The target, a permuted papain-like amidase of the YaeF/YiiX C92 family from Bacteroidota, poses a mixed chemical problem. Its site sets greasy helical surfaces beside loops bearing aspartates, serines and aromatic rings, so a binder must cover nonpolar surface without stranding polar groups. All structures and binding outcomes here are computed, not measured.

Target sequence: MKQRSFFVLFLFFFAITFGNGCSDPASKRDFANVYSLSGDEKELIKPGDIIMRHGYGFVSNTIVKTLQEDYAISHAGIVVSDNQGGLRVVHSVSQTISDFDGVQDVDINTFVRDSQPNSIMVVRFLPSSENPESRVGISRRANYYLEQKIPFDYSFSLDDDTRFYCSEFIVRVLADIFGDSLFGQFYPANISGLEKLKFGIFIDPGLFEIVINHQQ

Starting binder, 64 residues in three helices: SPTADELMELIDENLSGQSKRFAKRYLELKKRLLEFRAANPDMDPDEMNEIMMEGLMKLLLAFA

In silico complex, binder last:
């Protein structure tokens, strides 16, 4: 009964919170002060970089509170270039929050706009920093998975490479370019179910440099 | 307290789209986790809590 009351109360609270915000979020937002990256900041970003955000809303808030990491992150993707020099984000997203299931892309301005203000972080994998060919490789590999329409991994299994959750997608792409042993470095055998869901793996200063940090 | 069927009816009547999908998956998760706890009465409470939190987190990340 007490545990039943907890779940019922949580469900009602969640339903009330999301009932107004999820049906038409773009049309209900105040666009007078749209959260964005500056032109100078976008010039610092290179294809192959990893962009991370605290998403807008209750679900993202709960993720951040539950993970209790040094930076407030609930979602991440890989930056790629479009054919006109613009920046896009390739990321694995579930059909429960988008029209498409799995690996898809969005322009970087939309990715940032859909974030909690002042939450964007961009990092660069250090082995790629002085290697432009490898950064192009990361971008091409992300686009390969995009073209293959790899579905979202609802089981969050690291053993199933036919589908990806958001962090798994990024690690898979990096391992494809820099060697399969990198996957085991990010996700050691017997990694706990909670640890494999954390974003801190992308902020390890031994592996990544920070390009943009709006959370400081 | 409402039954599971009453909760499902409330969800169908009052929610749409993403909120409806989340609420239904939350109820399914709750059922599975309660059954798992009932099947493992001797498990270390800290281990049980970690499993339940992992389940909740997977649900949340599927909606992030």
């Amino acid at each position: 009964m007490k545990q039943r009351s907890f779940f019922v109360l949580f469900l009602f609270f969640f339903a009330i919170t999301f009932g107004n915000g999820c049906s038409d979020p773009a049309s209900k937002r105040d666009f007078a002060n749209v959260y964005s990256l500056s032109g100078d900041e976008k010039e610092l970003i290179k294809p192959g970089d990893i962009i991370m955000r605290h998403g807008y809303g209750f679900v993202s808030n709960t993720i951040v509170k539950t993970l209790q990491e040094d930076y407030a992150i609930s979602h991440a993707g890989i930056v790629v270039s479009d054919n006109q020099g613009g920046l896009r984000v390739v990321h694995s997203v579930s059909q429960t929050i988008s029209d498409f299931d799995g690996v898809q892309d969005v322009d970087i301005n939309t990715f940032v706009r859909d974030s909690q203000p002042n939450s964007i972080m961009v990092v660069r994998f250090l082995p790629s920093s002085e290697n432009p060919e490898s950064r192009v490789g990361i971008s091409r590999r992300a686009n390969y998975y995009l073209e293959q329409k790899i579905p979202f991994d609802y089981s969050f299994s690291l053993d199933d490479d036919t589908r990806f959750y958001c962090s798994e997608f990024i690690v898979r792409v990096l391992a494809d370019i820099f060697g399969d042993s990198l996957f085991g470095q990010f996700y050691p055998a017997n990694i706990s179910g909670l640890e494999k869901l954390k974003f801190g793996i992308f902020i390890d200063p031994g592996l990544f440099e920070i390009v943009i940090n709006h959370q400081q | 307290s409402p039954t599971a069927d009453e909760l499902m009816e409330l969800i169908d009547e009052n929610l749409s789209g993403q909120s409806k999908r989340f609420a239904k998956r939350y109820l399914e998760l709750k059922k599975r986790l309660l059954e798992f706890r009932a099947a493992n009465p001797d498990m270390d409470p800290d281990e049980m809590n970690e499993i339940m939190m992992e389940g909740l987190m997977k649900l949340l990340l599927a909606f992030a």

Every replacement is made in the binder, on the best design so far, called the template.

## Mutant 1

Helix 1 residue L15 has no steady partner, and F22 in helix 2 rests on target F14. What do L15Y and F22Y do?

Prediction: The pair is computed to be unfavorable. No reliable binding mode emerges, leaving the cause open, and the starting design remains the template.

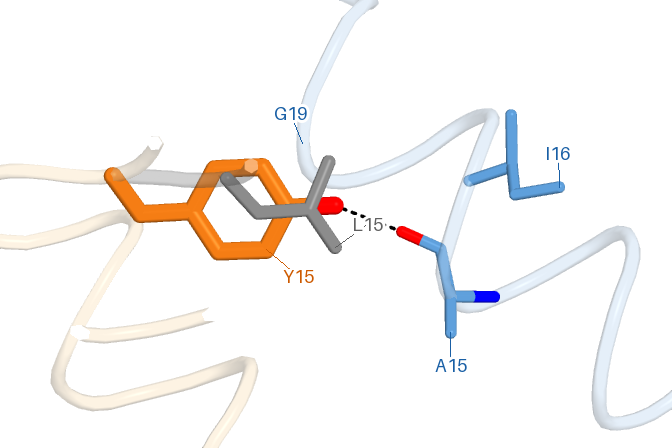
L15Y near target A15, I16 and G19, with the old side chain gray, the new one orange and target residues blue. Only one of the repeated predictions is pictured each time, with dashes for its possible hydrogen bonds; the text goes by what most predictions agree on, which may be fewer bonds.

## Mutant 2

E35 in helix 2 lacks a steady contact, while A62 in helix 3 touches target Y154 and hydrogen-bonds through its backbone to target S94 and T96. How do E35D and A62G fare?

Prediction: This mutant is predicted to bind better and becomes the template. The binder shifts, G62 bonds backbone to backbone with target S94, and binder R21 gains a salt bridge to target D101. Losing a methyl group may permit this fit, though a contribution from D35, still without contacts, cannot be excluded.

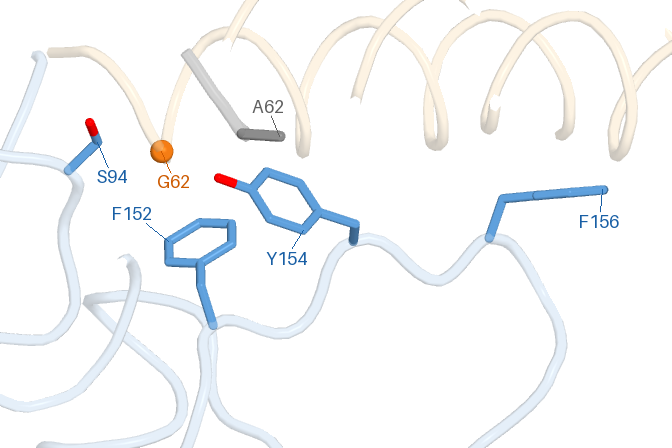
A62G with target S94, F152, Y154 and F156.

## Mutant 3

R25 in helix 2 pairs with target D101 and lies against target Y154; E54 in helix 3 touches target G193 and pairs with target K196. What follows from R25K and E54V?

Prediction: The result is a poorer predicted binder, with no dependable placement. Both salt bridges are at stake, so neither replacement can be singled out.

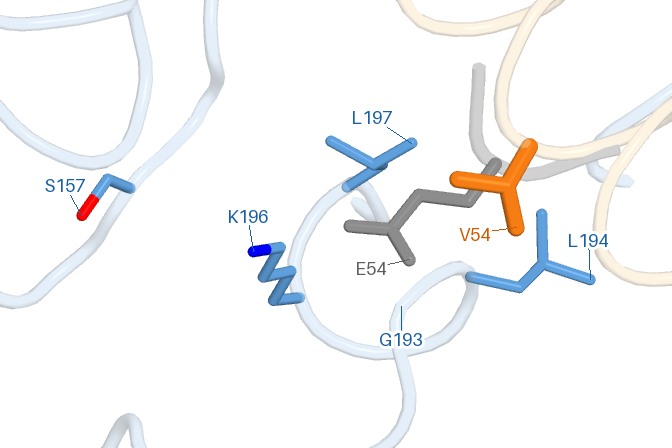
E54V with target S157, G193, L194, K196 and L197.

## Mutant 4

Loop residue S19 grazes target T17 and C22, and M57 in helix 3 nestles among target I63, T66, L67 and L197. What about S19Y with M57S?

Prediction: Binding is predicted to diminish sharply, and the complex is uncertain. Small, polar serine probably leaves the hydrophobic patch unfilled, although the tyrosine may also interfere.

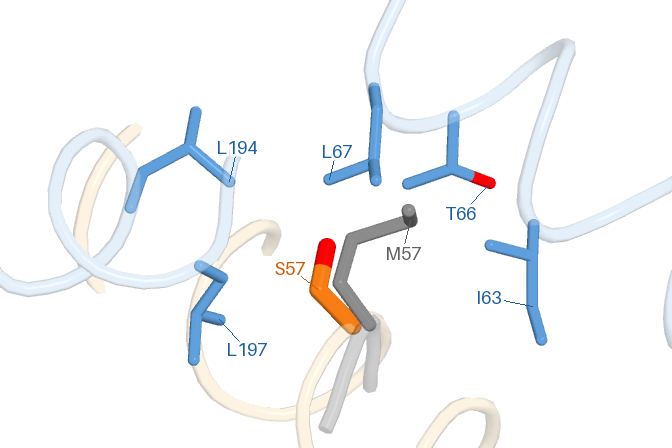
M57S with target I63, T66, L67, L194 and L197.

## Mutant 5

E50 in helix 3 only brushes target S192 and L194, while M57 covers that same patch. How do E50D and M57V compare with the template?

Prediction: They are computed to be unfavorable, again without a trustworthy pose. Valine is nonpolar but, like serine, lacks methionine's reach, which suggests that length matters. Neither is tested alone.

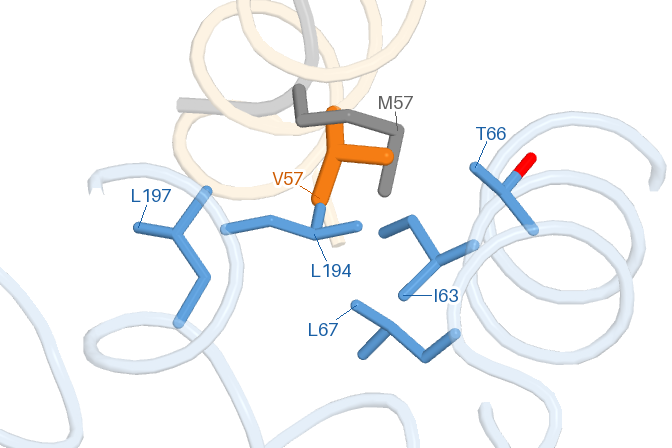
M57V with target I63, T66, L67, L194 and L197.

## Mutant 6

Loop residue Q18 hydrogen-bonds to target S94 and T96, and L59 in helix 3 leans on target Y154. What happens with Q18K and L59F?

Prediction: The mutant is predicted to bind far worse and finds no convincing position. Lysine cannot accept hydrogen bonds as glutamine does, and phenylalanine might crowd the tyrosine; either could be responsible.

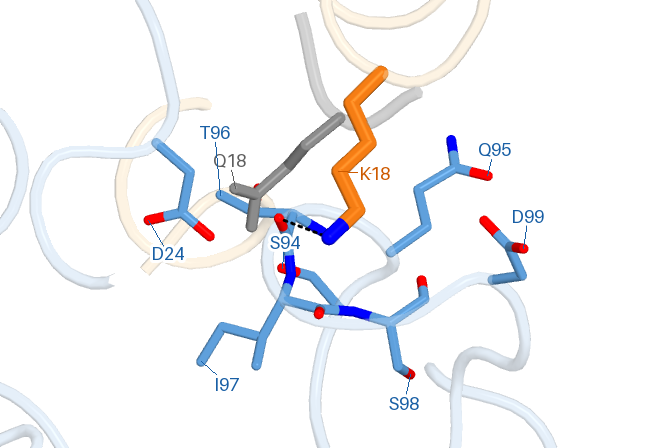
Q18K with target D24, S94, Q95, T96, I97, S98 and D99.

## Mutant 7

R25 engages target D101 and Y154. What does R25K do by itself?

Prediction: It is predicted to diminish binding greatly, leaving no reliable pose. Since the charge is preserved, arginine's longer reach and flat guanidinium group probably suit this acid and ring better.

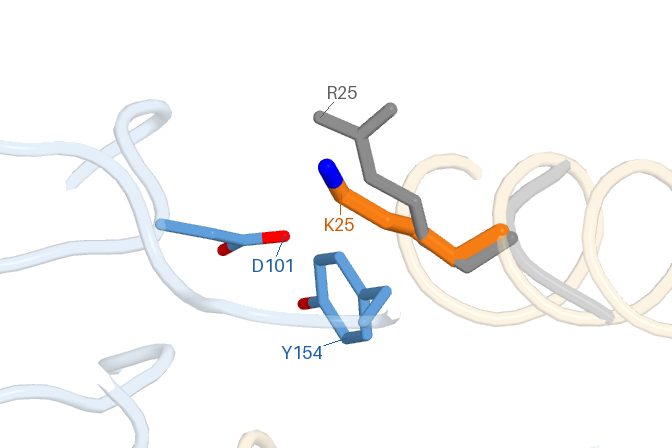
R25K, laid onto the template's pose, with target D101 and Y154.

## Mutant 8

S16 in helix 1 makes no steady contact with the target. What is the effect of S16A?

Prediction: This is a far better predicted binder and the new template. A16 has no partner either, but binder L10 and I11 now meet target F58, and binder P2 meets target T66. Alanine favors helices more than serine does and may steady helix 1 against the target.

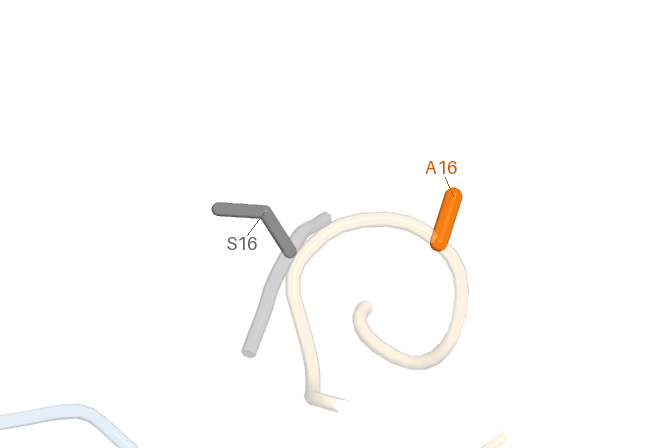
S16A, with the old binder laid onto the new pose and no target residue near enough to draw.

## Mutant 9

R25 now also hydrogen-bonds to target Y154, and F63 in helix 3 rests on target S94. How do R25K and F63K fare here?

Prediction: The combination is predicted to bind worse. K25 keeps the salt bridge and ring contact but loses the hydrogen bond, again suggesting that lysine is an incomplete substitute. K63 brings a charge beside nonpolar target V59, another possible cost.

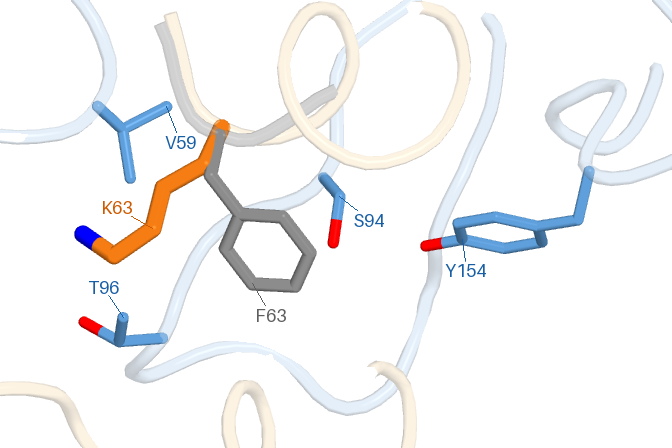
F63K with target V59, S94, T96 and Y154.

## Mutant 10

In helix 3, M53 touches target L194 and G62 bonds to the backbone of target S94. What do M53Y and G62Y bring?

Prediction: They are computed to be strongly unfavorable. Y53 hydrogen-bonds to target T66 and Y62 meets target Y154 and F156, but binder R21 loses its bonds to the backbone of target S98 and D99. The added bulk may displace the binder, outweighing the new contacts.

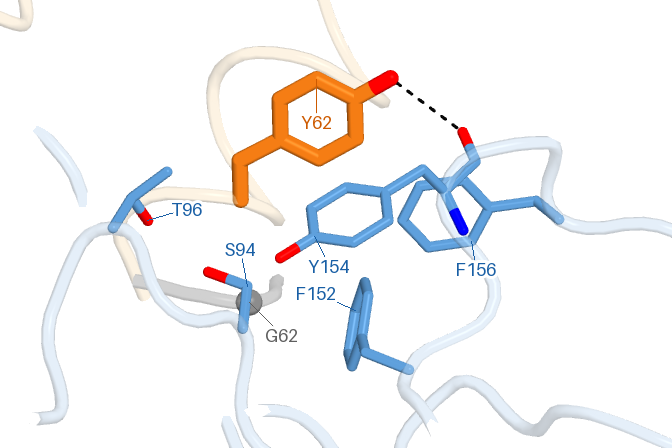
G62Y with target S94, T96, F152, Y154 and F156.

## Mutant 11

P2, near the N-terminus, touches target T66, while E54 contacts target G193 and pairs with target K196. What comes of P2V and E54S?

Prediction: Predicted binding is essentially unchanged, and the template stays. V2 loses its contact, S54 keeps only target G193, and binder K58 reaches target D153. The salt bridge to target K196 appears dispensable.

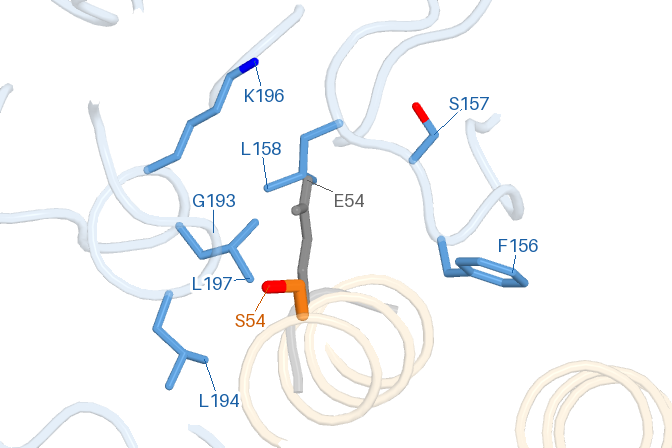
E54S with target F156, S157, L158, G193, L194, K196 and L197.

## Mutant 12

E47 in helix 3 has no steady partner, and E54 still meets target G193 and K196. What about E47K with E54V?

Prediction: The pair is predicted to boost binding and is carried forward. K47 makes no steady contact, V54 sits on target G193, and binder E50 and K58 gain contacts with target S192 and D153, respectively. Valine may suit this partly nonpolar edge, or reduced negative charge may help. E54V also appeared in mutant 3, but alongside R25K, which is unfavorable by itself.

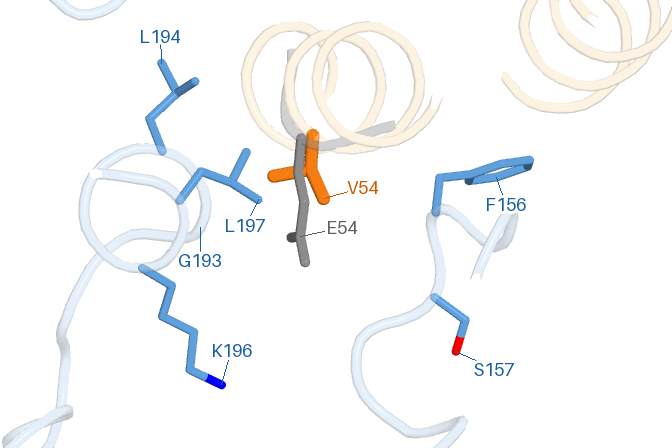
E54V with target F156, S157, G193, L194, K196 and L197.

## Mutant 13

R21 in helix 2 bonds to the backbone of target S94, S98 and D99 and pairs with target D101; F22 touches target V59. How do R21E and F22Y fare?

Prediction: A poorer predicted binder results. Y22 keeps its contact, whereas E21 holds none of arginine's. An acid facing an acidic loop is the likelier cause, though F22Y was also part of unfavorable mutant 1.

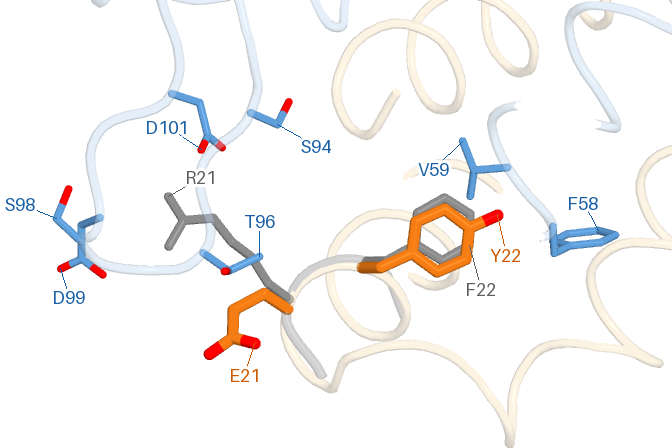
R21E and F22Y with target F58, V59, S94, T96, S98, D99 and D101.

## Mutant 14

L7 in helix 1 skims target T62, and E50 touches target S192 and bonds to the backbone of target G193. What follows from L7R and E50K?

Prediction: Predicted binding is much worse. R7 hydrogen-bonds to target T66, but K50 disengages, and binder R21 and L33 lose target D99 and F156, respectively. Lysine cannot accept a backbone hydrogen bond as glutamate can, which may explain part of the loss.

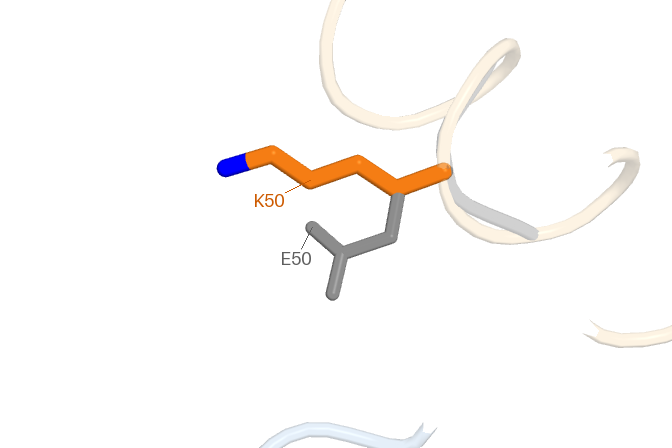
E50K, with the old binder laid onto the new pose and no target residue near enough to draw.

## Mutant 15

Along helix 2, R25 holds target D101 and Y154, and L33 rests on target F156. What do R25N and L33V do?

Prediction: Together they are computed to be unfavorable. N25 merely grazes target Y154, and V33 loses its partner. Both seem too short, and asparagine also lacks the charge for a salt bridge.

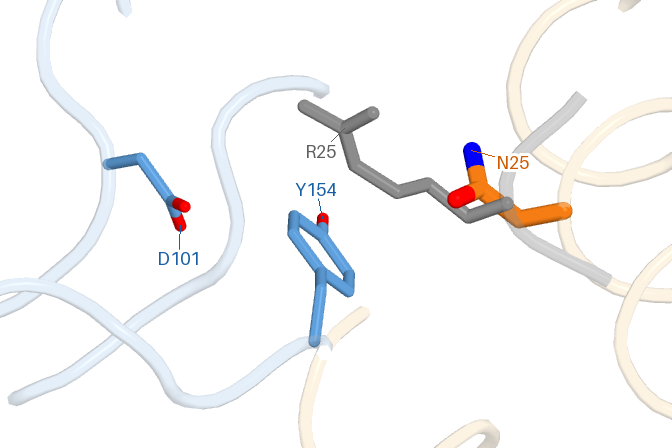
R25N with target D101 and Y154.

## Mutant 16

E50 contacts target S192 and G193, while L60 in helix 3 sits against target V59, T62 and I63. What is the effect of E50I and L60F?

Prediction: This mutant is predicted to bind worse. F60 adds a contact with target F58, but I50 only brushes target G193. The lost hydrogen bond or crowding by the ring could be the cause.

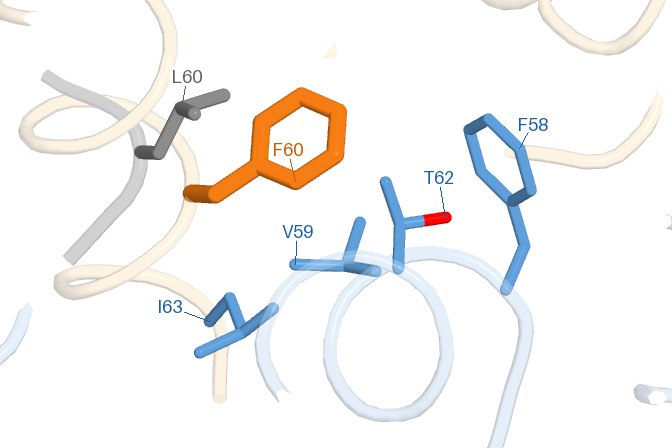
L60F with target F58, V59, T62 and I63.

## What the target wants

The best design is mutant 12, carrying S16A, E35D, E47K, E54V and A62G. It has a confidently modelled interface and is predicted to bind far better than the start.

Final sequence: SPTADELMELIDENLAGQSKRFAKRYLELKKRLLDFRAANPDMDPDKMNEIMMVGLMKLLLGFA

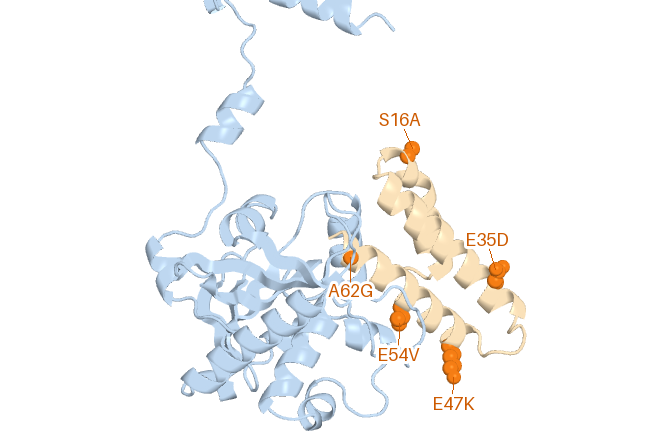
The final complex, with the target pale blue, the binder pale orange and side chains that differ from the start as orange spheres.

The predictions favor a nonpolar face on helix 3, with long, flexible M57 and leucines 60 and 61 covering the surface around target I63. Binder L10 and I11 meet target F58, while binder L33, F36 and I51 meet target F156. On the polar side, they favor arginines at binder positions 21 and 25, facing target D101 and its surroundings, and glutamate at 50, bonding to target G193.

Helix-friendly alanine is favored at binder position 16, and glycine at 62 fits beside target S94, whereas position 54 needs no acid. The predictions argue against shortening M57, replacing either arginine, removing E50 or adding bulk at 62. Only S16A and R25K are tested alone, so the other preferences are less certain.